# Nanobody mutations against nitrogen regulatory protein P-II

The target, nitrogen regulatory protein P-II: MKKIEAIIKPFKLDEVKEALQEVGLQGITVTEAKGFGRQKGHTELYRGAEYVVDFLPKVKVEVVLADENAEAVIEAIRNAAQTGRIGDGKIFVSNVEEVIRIRTGETGLDAI

The starting nanobody, numbered sequentially along its chain: EVQLVESGGGLVQAGGSLRLSCVASGITIEDDIMAWYRQPPGNERDWVATIYKEKTEYADSVKGRFTVSRDNAKNTLYLQMNSLEPEDTATYYCWDEDKNIWGQGTLVTVSS

This is the structural model for those sequences.
Amino acid sequence: MKKIEAIIKPFKLDEVKEALQEVGLQGITVTEAKGFGRQKGHTELYRGAEYVVDFLPKVKVEVVLADENAEAVIEAIRNAAQTGRIGDGKIFVSNVEEVIRIRTGETGLDAI
Amino acid sequence: EVQLVESGGGLVQAGGSLRLSCVASGITIEDDIMAWYRQPPGNERDWVATIYKEKTEYADSVKGRFTVSRDNAKNTLYLQMNSLEPEDTATYYCWDEDKNIWGQGTLVTVSS
Repeated sequence: MKKIEAIIKPFKLDEVKEALQEVGLQGITVTEAKGFGRQKGHTELYRGAEYVVDFLPKVKVEVVLADENAEAVIEAIRNAAQTGRIGDGKIFVSNVEEVIRIRTGETGLDAI
Repeated sequence: EVQLVESGGGLVQAGGSLRLSCVASGITIEDDIMAWYRQPPGNERDWVATIYKEKTEYADSVKGRFTVSRDNAKNTLYLQMNSLEPEDTATYYCWDEDKNIWGQGTLVTVSS
């Protein structure tokens, strides 16, 4: 089983949701986030003062799925979230050892 | 000097309308990802609307009530706000995401 975590631009969330629906994905979790990275700019001196770019708004989309579905879902997210500009974000893919449905105690693929 | 300046905020009755403006100086916004954010009193800054090329996207809470647009000849971003609710009370900020420049904000107060 794979967990996919995508950090994306907030305005791309609807397009990502639509793309995931088209590949048959039904359940996702969305979290508001703040990012600090390549888009942060750099410290500059201007008339002896410096300025720094703060954290930027981002959204995290999470899904857990069977291994064989991961590639199609990764591609759908990447294509939908992409603008070609700095700050498009990243997709993290990790292995999930166990999934447990809280209501029933079902495990593994039956719990997704 | 590079800056974004919001205007058009004020006190309005529930069900009313306002139009916010964001005038850019020292930069051209025509091809940029431009957004409106709002910060309700005592809360974090929330995404409202984004315009990128000819595409617009909206937060669910404002869909059908708010419209983002830009006038490239005036180098100005707009937010038309209709059917205002008390929950729309916030300081509204203009953001040039590509250049990471924020305006100073304009206060909108919606009375019940």

All structures and binding effects described here were computed, not measured.

## Asn100 to Tyr

The nanobody's Asn100, in CDR3, only grazed the target's Leu56. Replacing it with Tyr was predicted to impair binding. The mutant could not be placed reliably on the target, perhaps because the site has little room for a rigid ring.

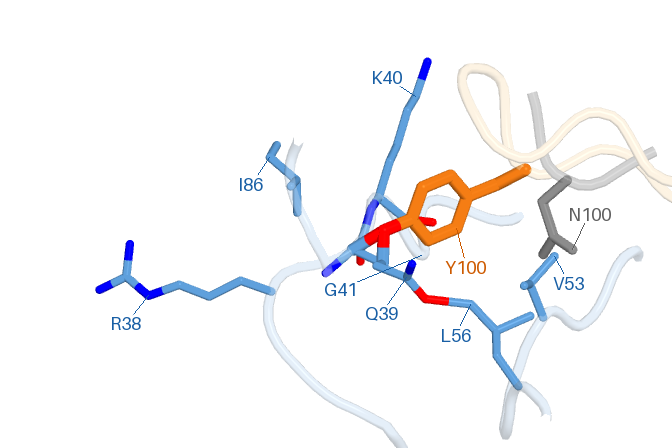
Asn100 to Tyr near target Gln39, Leu56 and Ile86, with the old side chain gray, the new one orange and target residues blue. Only one of the repeated predictions is pictured each time, with dashes for its possible hydrogen bonds; a bond that most other predictions lack is treated as absent in the text.

## Tyr52 to Leu, Tyr58 to Phe, Asp98 to Pro

In CDR2, Tyr52 lay against target Phe11, Thr83 and Arg85, and Tyr58 brushed target Asp14; in CDR3, Asp98 formed a salt bridge with Arg85. The mutant ranked worse than the starting design. Its binding mode was uncertain, and losing either the ring at 52 or the charge at 98 could have contributed.

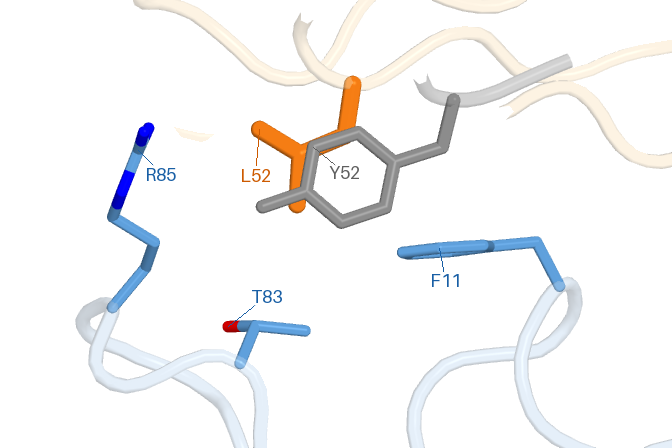
Tyr52 to Leu beside target Phe11, Thr83 and Arg85.

## Asp31 to Lys, Trp95 to Leu, Asp98 to Trp

Asp31 in CDR1 had a backbone hydrogen bond with target Arg85, the partner of Asp98, while Trp95 in CDR3 covered target Leu56 and Pro57. Predicted binding was far weaker, and no dependable pose emerged. Removing acids near an arginine while shrinking a hydrophobic contact plausibly did harm in both places.

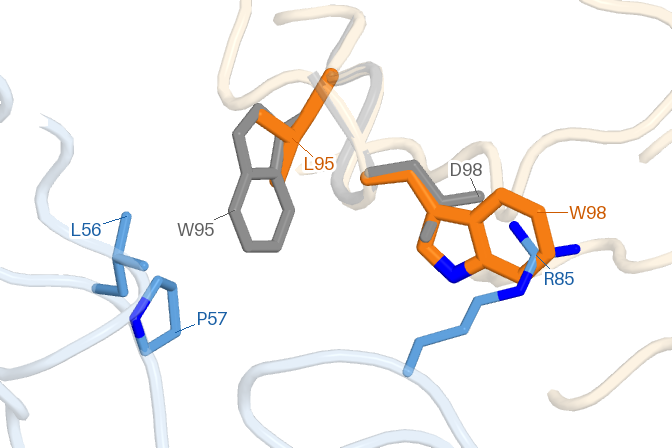
Asp98 to Trp and Trp95 to Leu, overlaid on the earlier pose, with target Leu56, Pro57 and Arg85.

## Thr50 to Val

Thr50 in CDR2 rested against target Phe11. Val made a poorer predicted binder, with no well-defined placement. The two side chains are similar in shape, so the hydroxyl may matter, although the contacts did not show why.

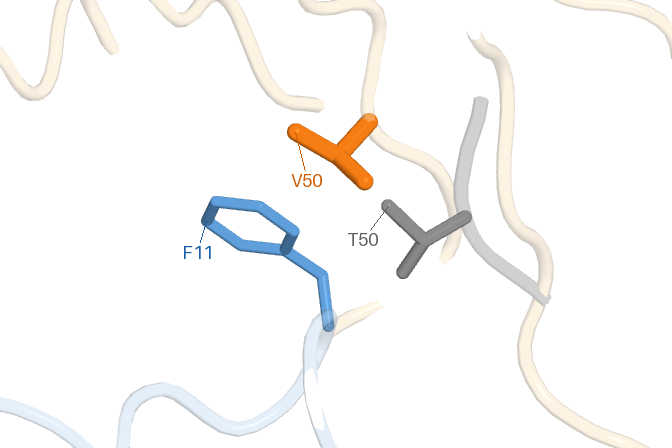
Thr50 to Val next to target Phe11.

## Tyr52 to Trp, Glu97 to Asp

Tyr52 touched target Phe11, Thr83 and Arg85, and Glu97 in CDR3 paired with target Lys9. Together the mutations were predicted to be beneficial, and this mutant became the incumbent, the design to beat.

Trp52 kept Phe11 and Thr83 but not Arg85. Asp97 retained the salt bridge and added backbone and side-chain hydrogen bonding with target Gln39, while Asn100 settled against target Leu56. The broader ring or the shorter acid may have fitted better; their effects were not separated.

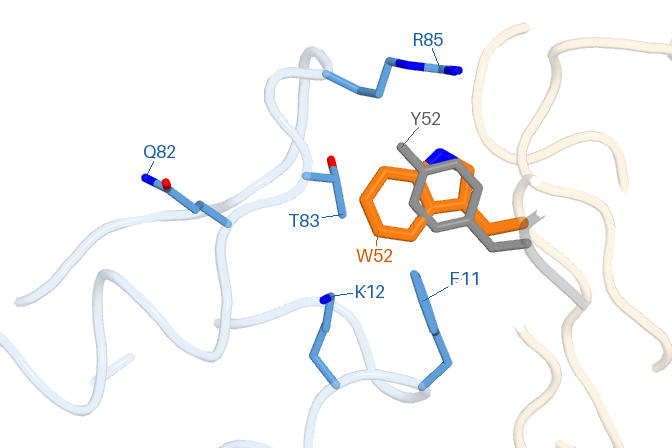
Tyr52 to Trp among target Phe11, Thr83 and Arg85.

## Asp97 to Gly, Asp98 to Asn, Asn100 to Ser

These CDR3 residues engaged the target's Lys9 and Gln39 (Asp97), Arg85 (Asp98) and Leu56 (Asn100). The mutant ranked far worse than the incumbent and lacked a trustworthy pose. Removing the acids that paired with Lys9 and Arg85 was a likely cause.

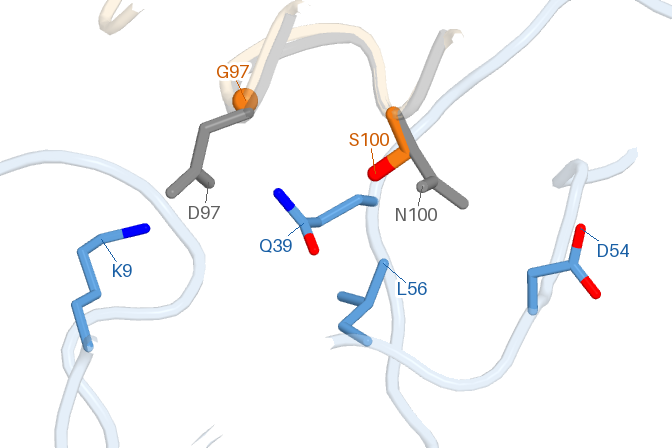
Asn100 to Ser and Asp97 to Gly, overlaid on the earlier pose, with target Lys9, Gln39 and Leu56.

## Asp32 to Gly, Asp97 to Phe, Asp98 to Gly

Asp32 in CDR1 skimmed target Arg85, while Asp97 and Asp98 bridged to target Lys9 and Arg85. The combination was predicted to be strongly deleterious. No reliable complex was obtained, which again suggested that this basic patch needs acidic partners, though the glycines may also have loosened the loops.

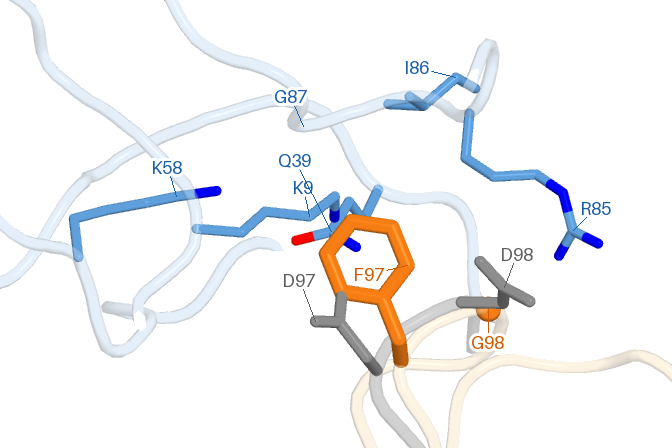
Asp97 to Phe and Asp98 to Gly, overlaid on the earlier pose, near target Lys9, Gln39 and Arg85.

## Glu57 to Tyr

Glu57 in CDR2 contacted target Phe11 but held its negative charge close to target Asp14. Tyr was predicted to improve binding and was carried forward with Trp52 and Asp97.

Tyr57 kept the Phe11 contact, probably gaining from an aromatic surface and from relief of the repulsion. The pose shifted, and the gain came despite Trp52 leaving Phe11 and Asp97 losing its hydrogen bonds to target Gln39.

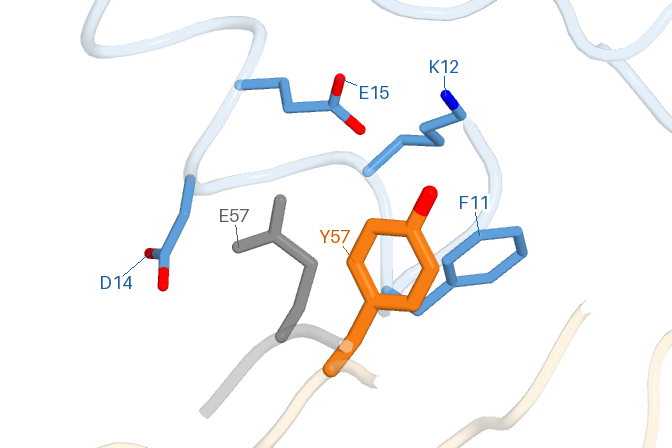
Glu57 to Tyr near target Phe11 and Asp14.

## Asp97 to Ser

The incumbent's Asp97 lay against target Lys9 in a salt bridge. With Ser there, predicted binding was weaker. Ser97 hydrogen-bonded to target Gln39 but lost Lys9, suggesting that the charge pair was worth more than those bonds.

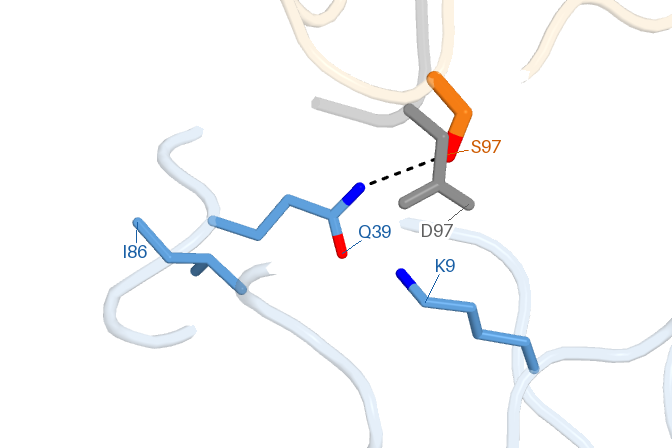
Asp97 to Ser with target Lys9, Gln39 and Ile86.

## Ile33 to Tyr, Tyr57 to Met, Trp95 to Val

Ile33 in CDR1 nestled against target Phe11, Thr83 and Arg85; Tyr57 also met Phe11, and Trp95 covered target Leu56 and Pro57. This was a far poorer predicted binder, without a credible pose. Both hydrophobic patches were disturbed at once, so no single mutation could be blamed.

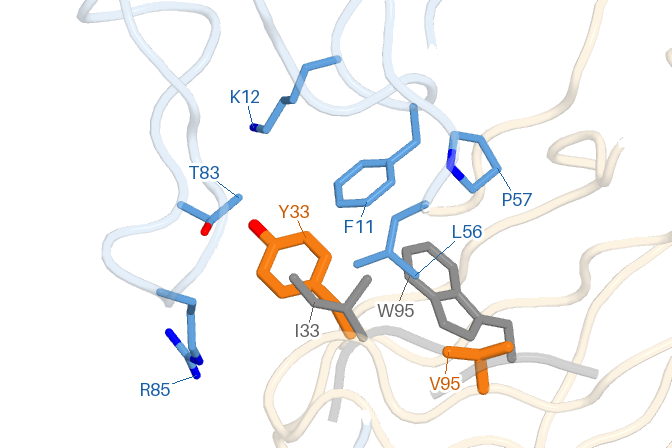
Ile33 to Tyr and Trp95 to Val with target Phe11, Leu56, Pro57 and Arg85.

## Lys99 to Val

Lys99 in CDR3 made only glancing contact with target His42. The mutation was predicted to be neutral and was not kept. Val99 lightly touched target Gln39, Lys40 and His42, and Asp97 regained its hydrogen bonds to Gln39, which apparently added little.

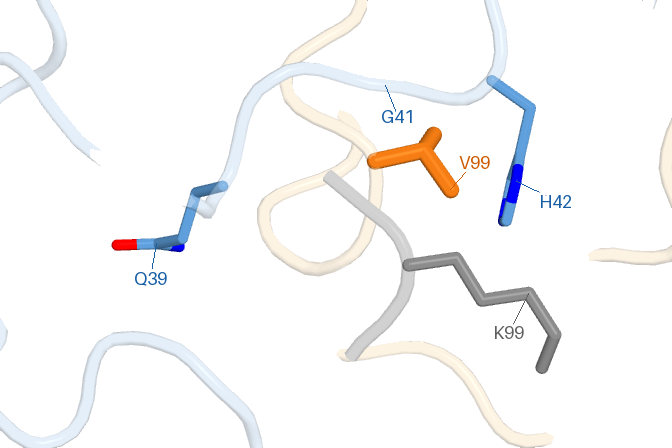
Lys99 to Val near target Gln39 and His42.

## Thr50 to Ile, Asp97 to Tyr

Thr50 adjoined target Phe11, and Asp97 paired with target Lys9. The double mutant ranked far worse, and its placement was unresolved. It gave up both the hydroxyl and the acid, each of which had seemed useful in a single mutant.

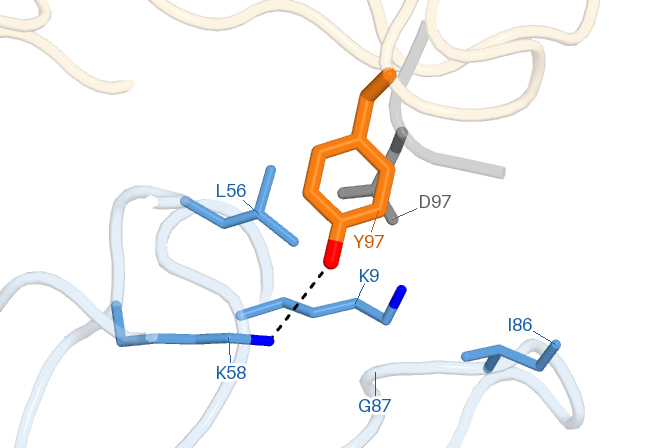
Asp97 to Tyr near target Lys9, Lys58 and Ile86.

## Asp31 to Asn, Asp32 to Lys

Both CDR1 acids sat by target Arg85, Asp31 making a backbone hydrogen bond and Asp32 only slight contact. Changing them was predicted to impair binding. Asn31 preserved the bond, but the pose moved and Lys32 brought a positive charge close to Arg85, a probable source of repulsion.

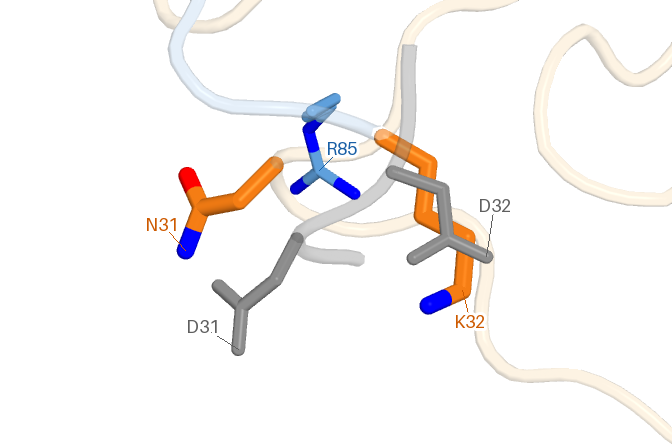
Asp31 to Asn and Asp32 to Lys beside target Arg85.

## Asp31 to Glu, Tyr58 to Asn, Asp97 to Phe

Asp31 bonded to target Arg85 through the backbone, Tyr58 brushed target Asp14, and Asp97 paired with target Lys9. Predicted binding was much weaker, with no convincing pose. The lost salt bridge was one suspect, though the other mutations could have contributed.

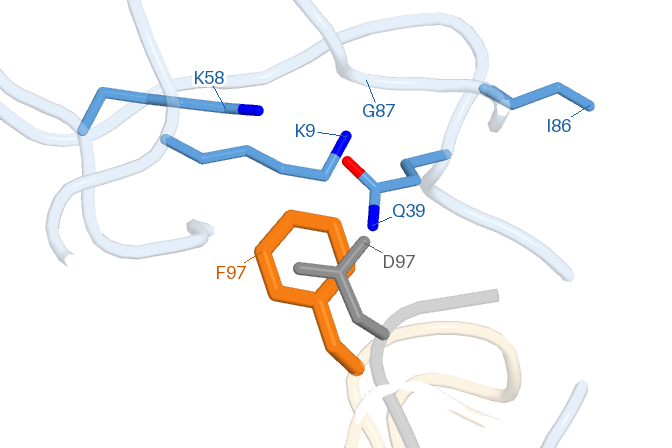
Asp97 to Phe near target Lys9, Gln39 and Lys58.

## Asn100 to Gln

Asn100 leaned on target Leu56 in the incumbent. The longer amide ranked about the same and was not adopted. In a shifted pose, Gln100 just reached target Gln39 and Ile86. Trp95 and framework Trp102 lost target Pro57, while Trp102 gained Leu56, so the changes may have roughly cancelled.

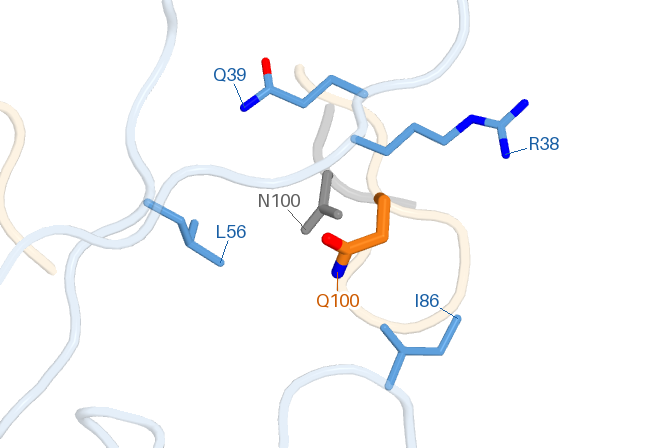
Asn100 to Gln with target Gln39, Leu56 and Ile86.

## Asp97 to Trp

This mutation replaced the acid paired with target Lys9 by a large ring. It was predicted to be strongly deleterious.

Trp97 contacted target Lys9, Pro10 and Gln39 and hydrogen-bonded to Gln39. As the pose shifted, the nanobody's Lys55 gained a salt bridge with target Glu15, and its Asp46 moved away from the like-charged target Glu32. These apparent gains seemingly could not offset the missing charge and added bulk.

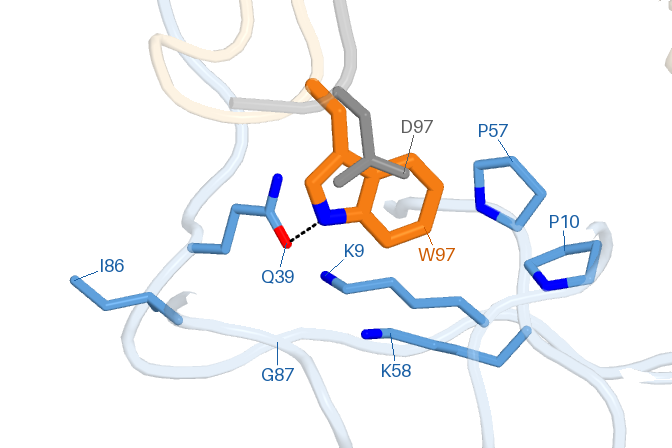
Asp97 to Trp among target Lys9, Pro10 and Gln39.

## Asp32 to Pro, Ile33 to Val, Ile101 to Pro

Asp32 grazed target Arg85, Ile33 met target Phe11, Thr83 and Arg85, and Ile101 in CDR3 grazed target Gln39. The mutant ranked far worse.

Val33 kept only Phe11, while Pro32 and Pro101 skimmed target Arg85 and Lys40, respectively. In the altered pose, Trp52 gained target Lys12 and Trp102 gained target Leu56, but Trp95 lost Pro57 and Asn100 lost Leu56. The smaller side chain or the prolines' backbone constraints may have spoiled the fit.

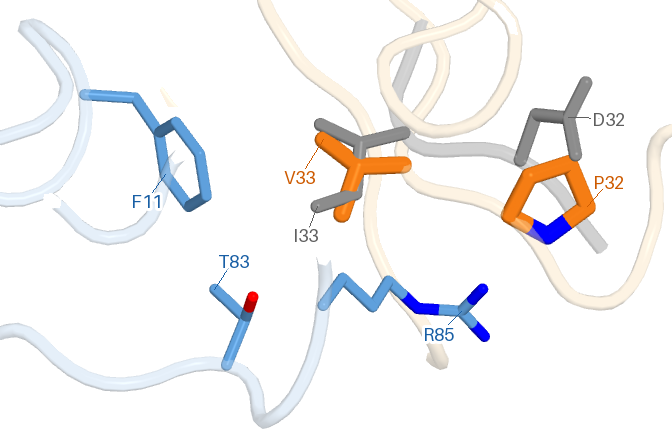
Ile33 to Val and Asp32 to Pro with target Phe11, Thr83 and Arg85.

## Lys53 to Asp, Thr56 to Leu, Asn100 to Glu

In CDR2, Lys53 made faint contact with target Arg85 and Thr56 had no persistent partner; Asn100 touched target Leu56. The mutant was a better predicted binder and became the incumbent.

Glu100 lay against target Leu56 and Ile86, and Trp52 regained target Phe11. Neither new CDR2 residue contacted the target steadily. A more negative nanobody may suit the target's basic patch, but no new salt bridge appeared and the credit could not be divided.

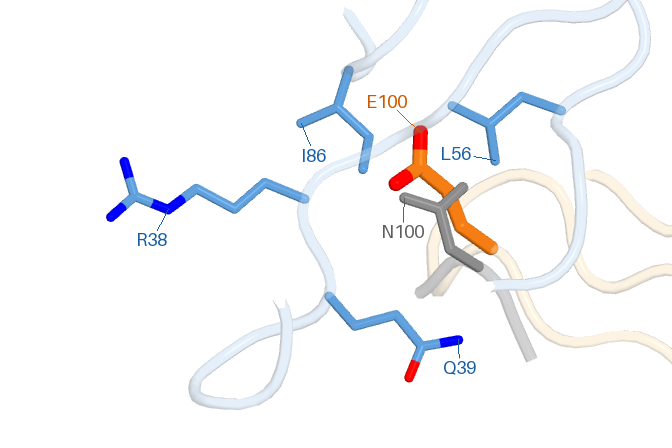
Asn100 to Glu near target Arg38, Leu56 and Ile86.

## Thr28 to Ile

Thr28 in CDR1 had no lasting contact with the target. Ile was predicted to be neutral, and the incumbent stayed. The new side chain also remained off the interface, which probably explains the lack of effect.

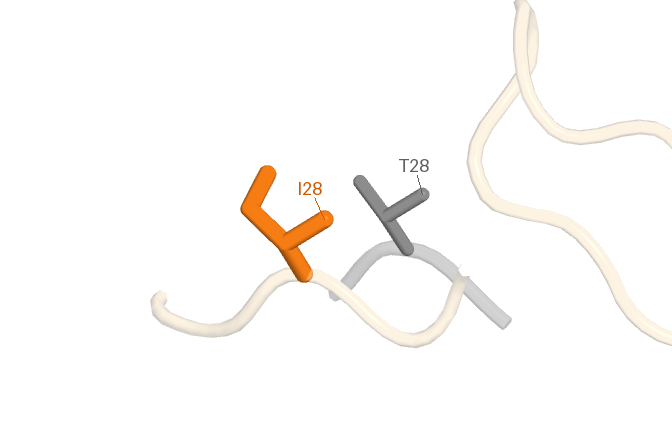
Thr28 to Ile, with no target residue close enough to draw.

## The final design and what the predictions favor

The best design carried Trp52, Asp53, Leu56, Tyr57, Asp97 and Glu100. It ranked far better than the start, and its interface was modelled with confidence.

Final sequence: EVQLVESGGGLVQAGGSLRLSCVASGITIEDDIMAWYRQPPGNERDWVATIWDEKLYYADSVKGRFTVSRDNAKNTLYLQMNSLEPEDTATYYCWDDDKEIWGQGTLVTVSS

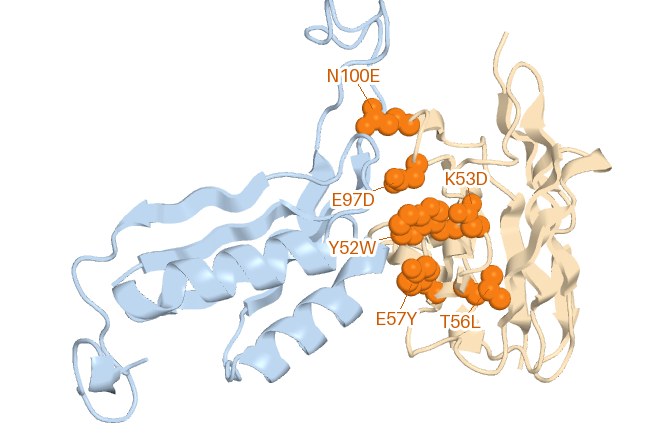
The final complex, with the target pale blue, the nanobody pale orange and side chains that differ from the start as orange spheres.

The predictions favor a largely aromatic and hydrophobic surround for target Phe11, supplied by the nanobody's Ile33, Trp47, Thr50, Trp52 and Tyr57. Position 57 preferred Tyr to an acid near target Asp14, and position 50 preferred Thr to Val. A second patch, target Phe55, Leu56 and Pro57, was covered by Trp95 and Glu100 with framework Tyr37, Arg45 and Trp102. Shrinking Trp95 fared badly, though it was tried only alongside other mutations.

The target's Lys9 and Arg85 call for acids, here Asp97 and Asp98, with the case clearest at 97, where single mutations tested it. The predictions argue against neutral or bulky residues at 97, Tyr at 100 and, less certainly, positive charge near Arg85 or prolines in CDR1 and CDR3. Hydrogen bonds to target Gln39 were dispensable, and the mutations at 28 and 99 made no appreciable difference.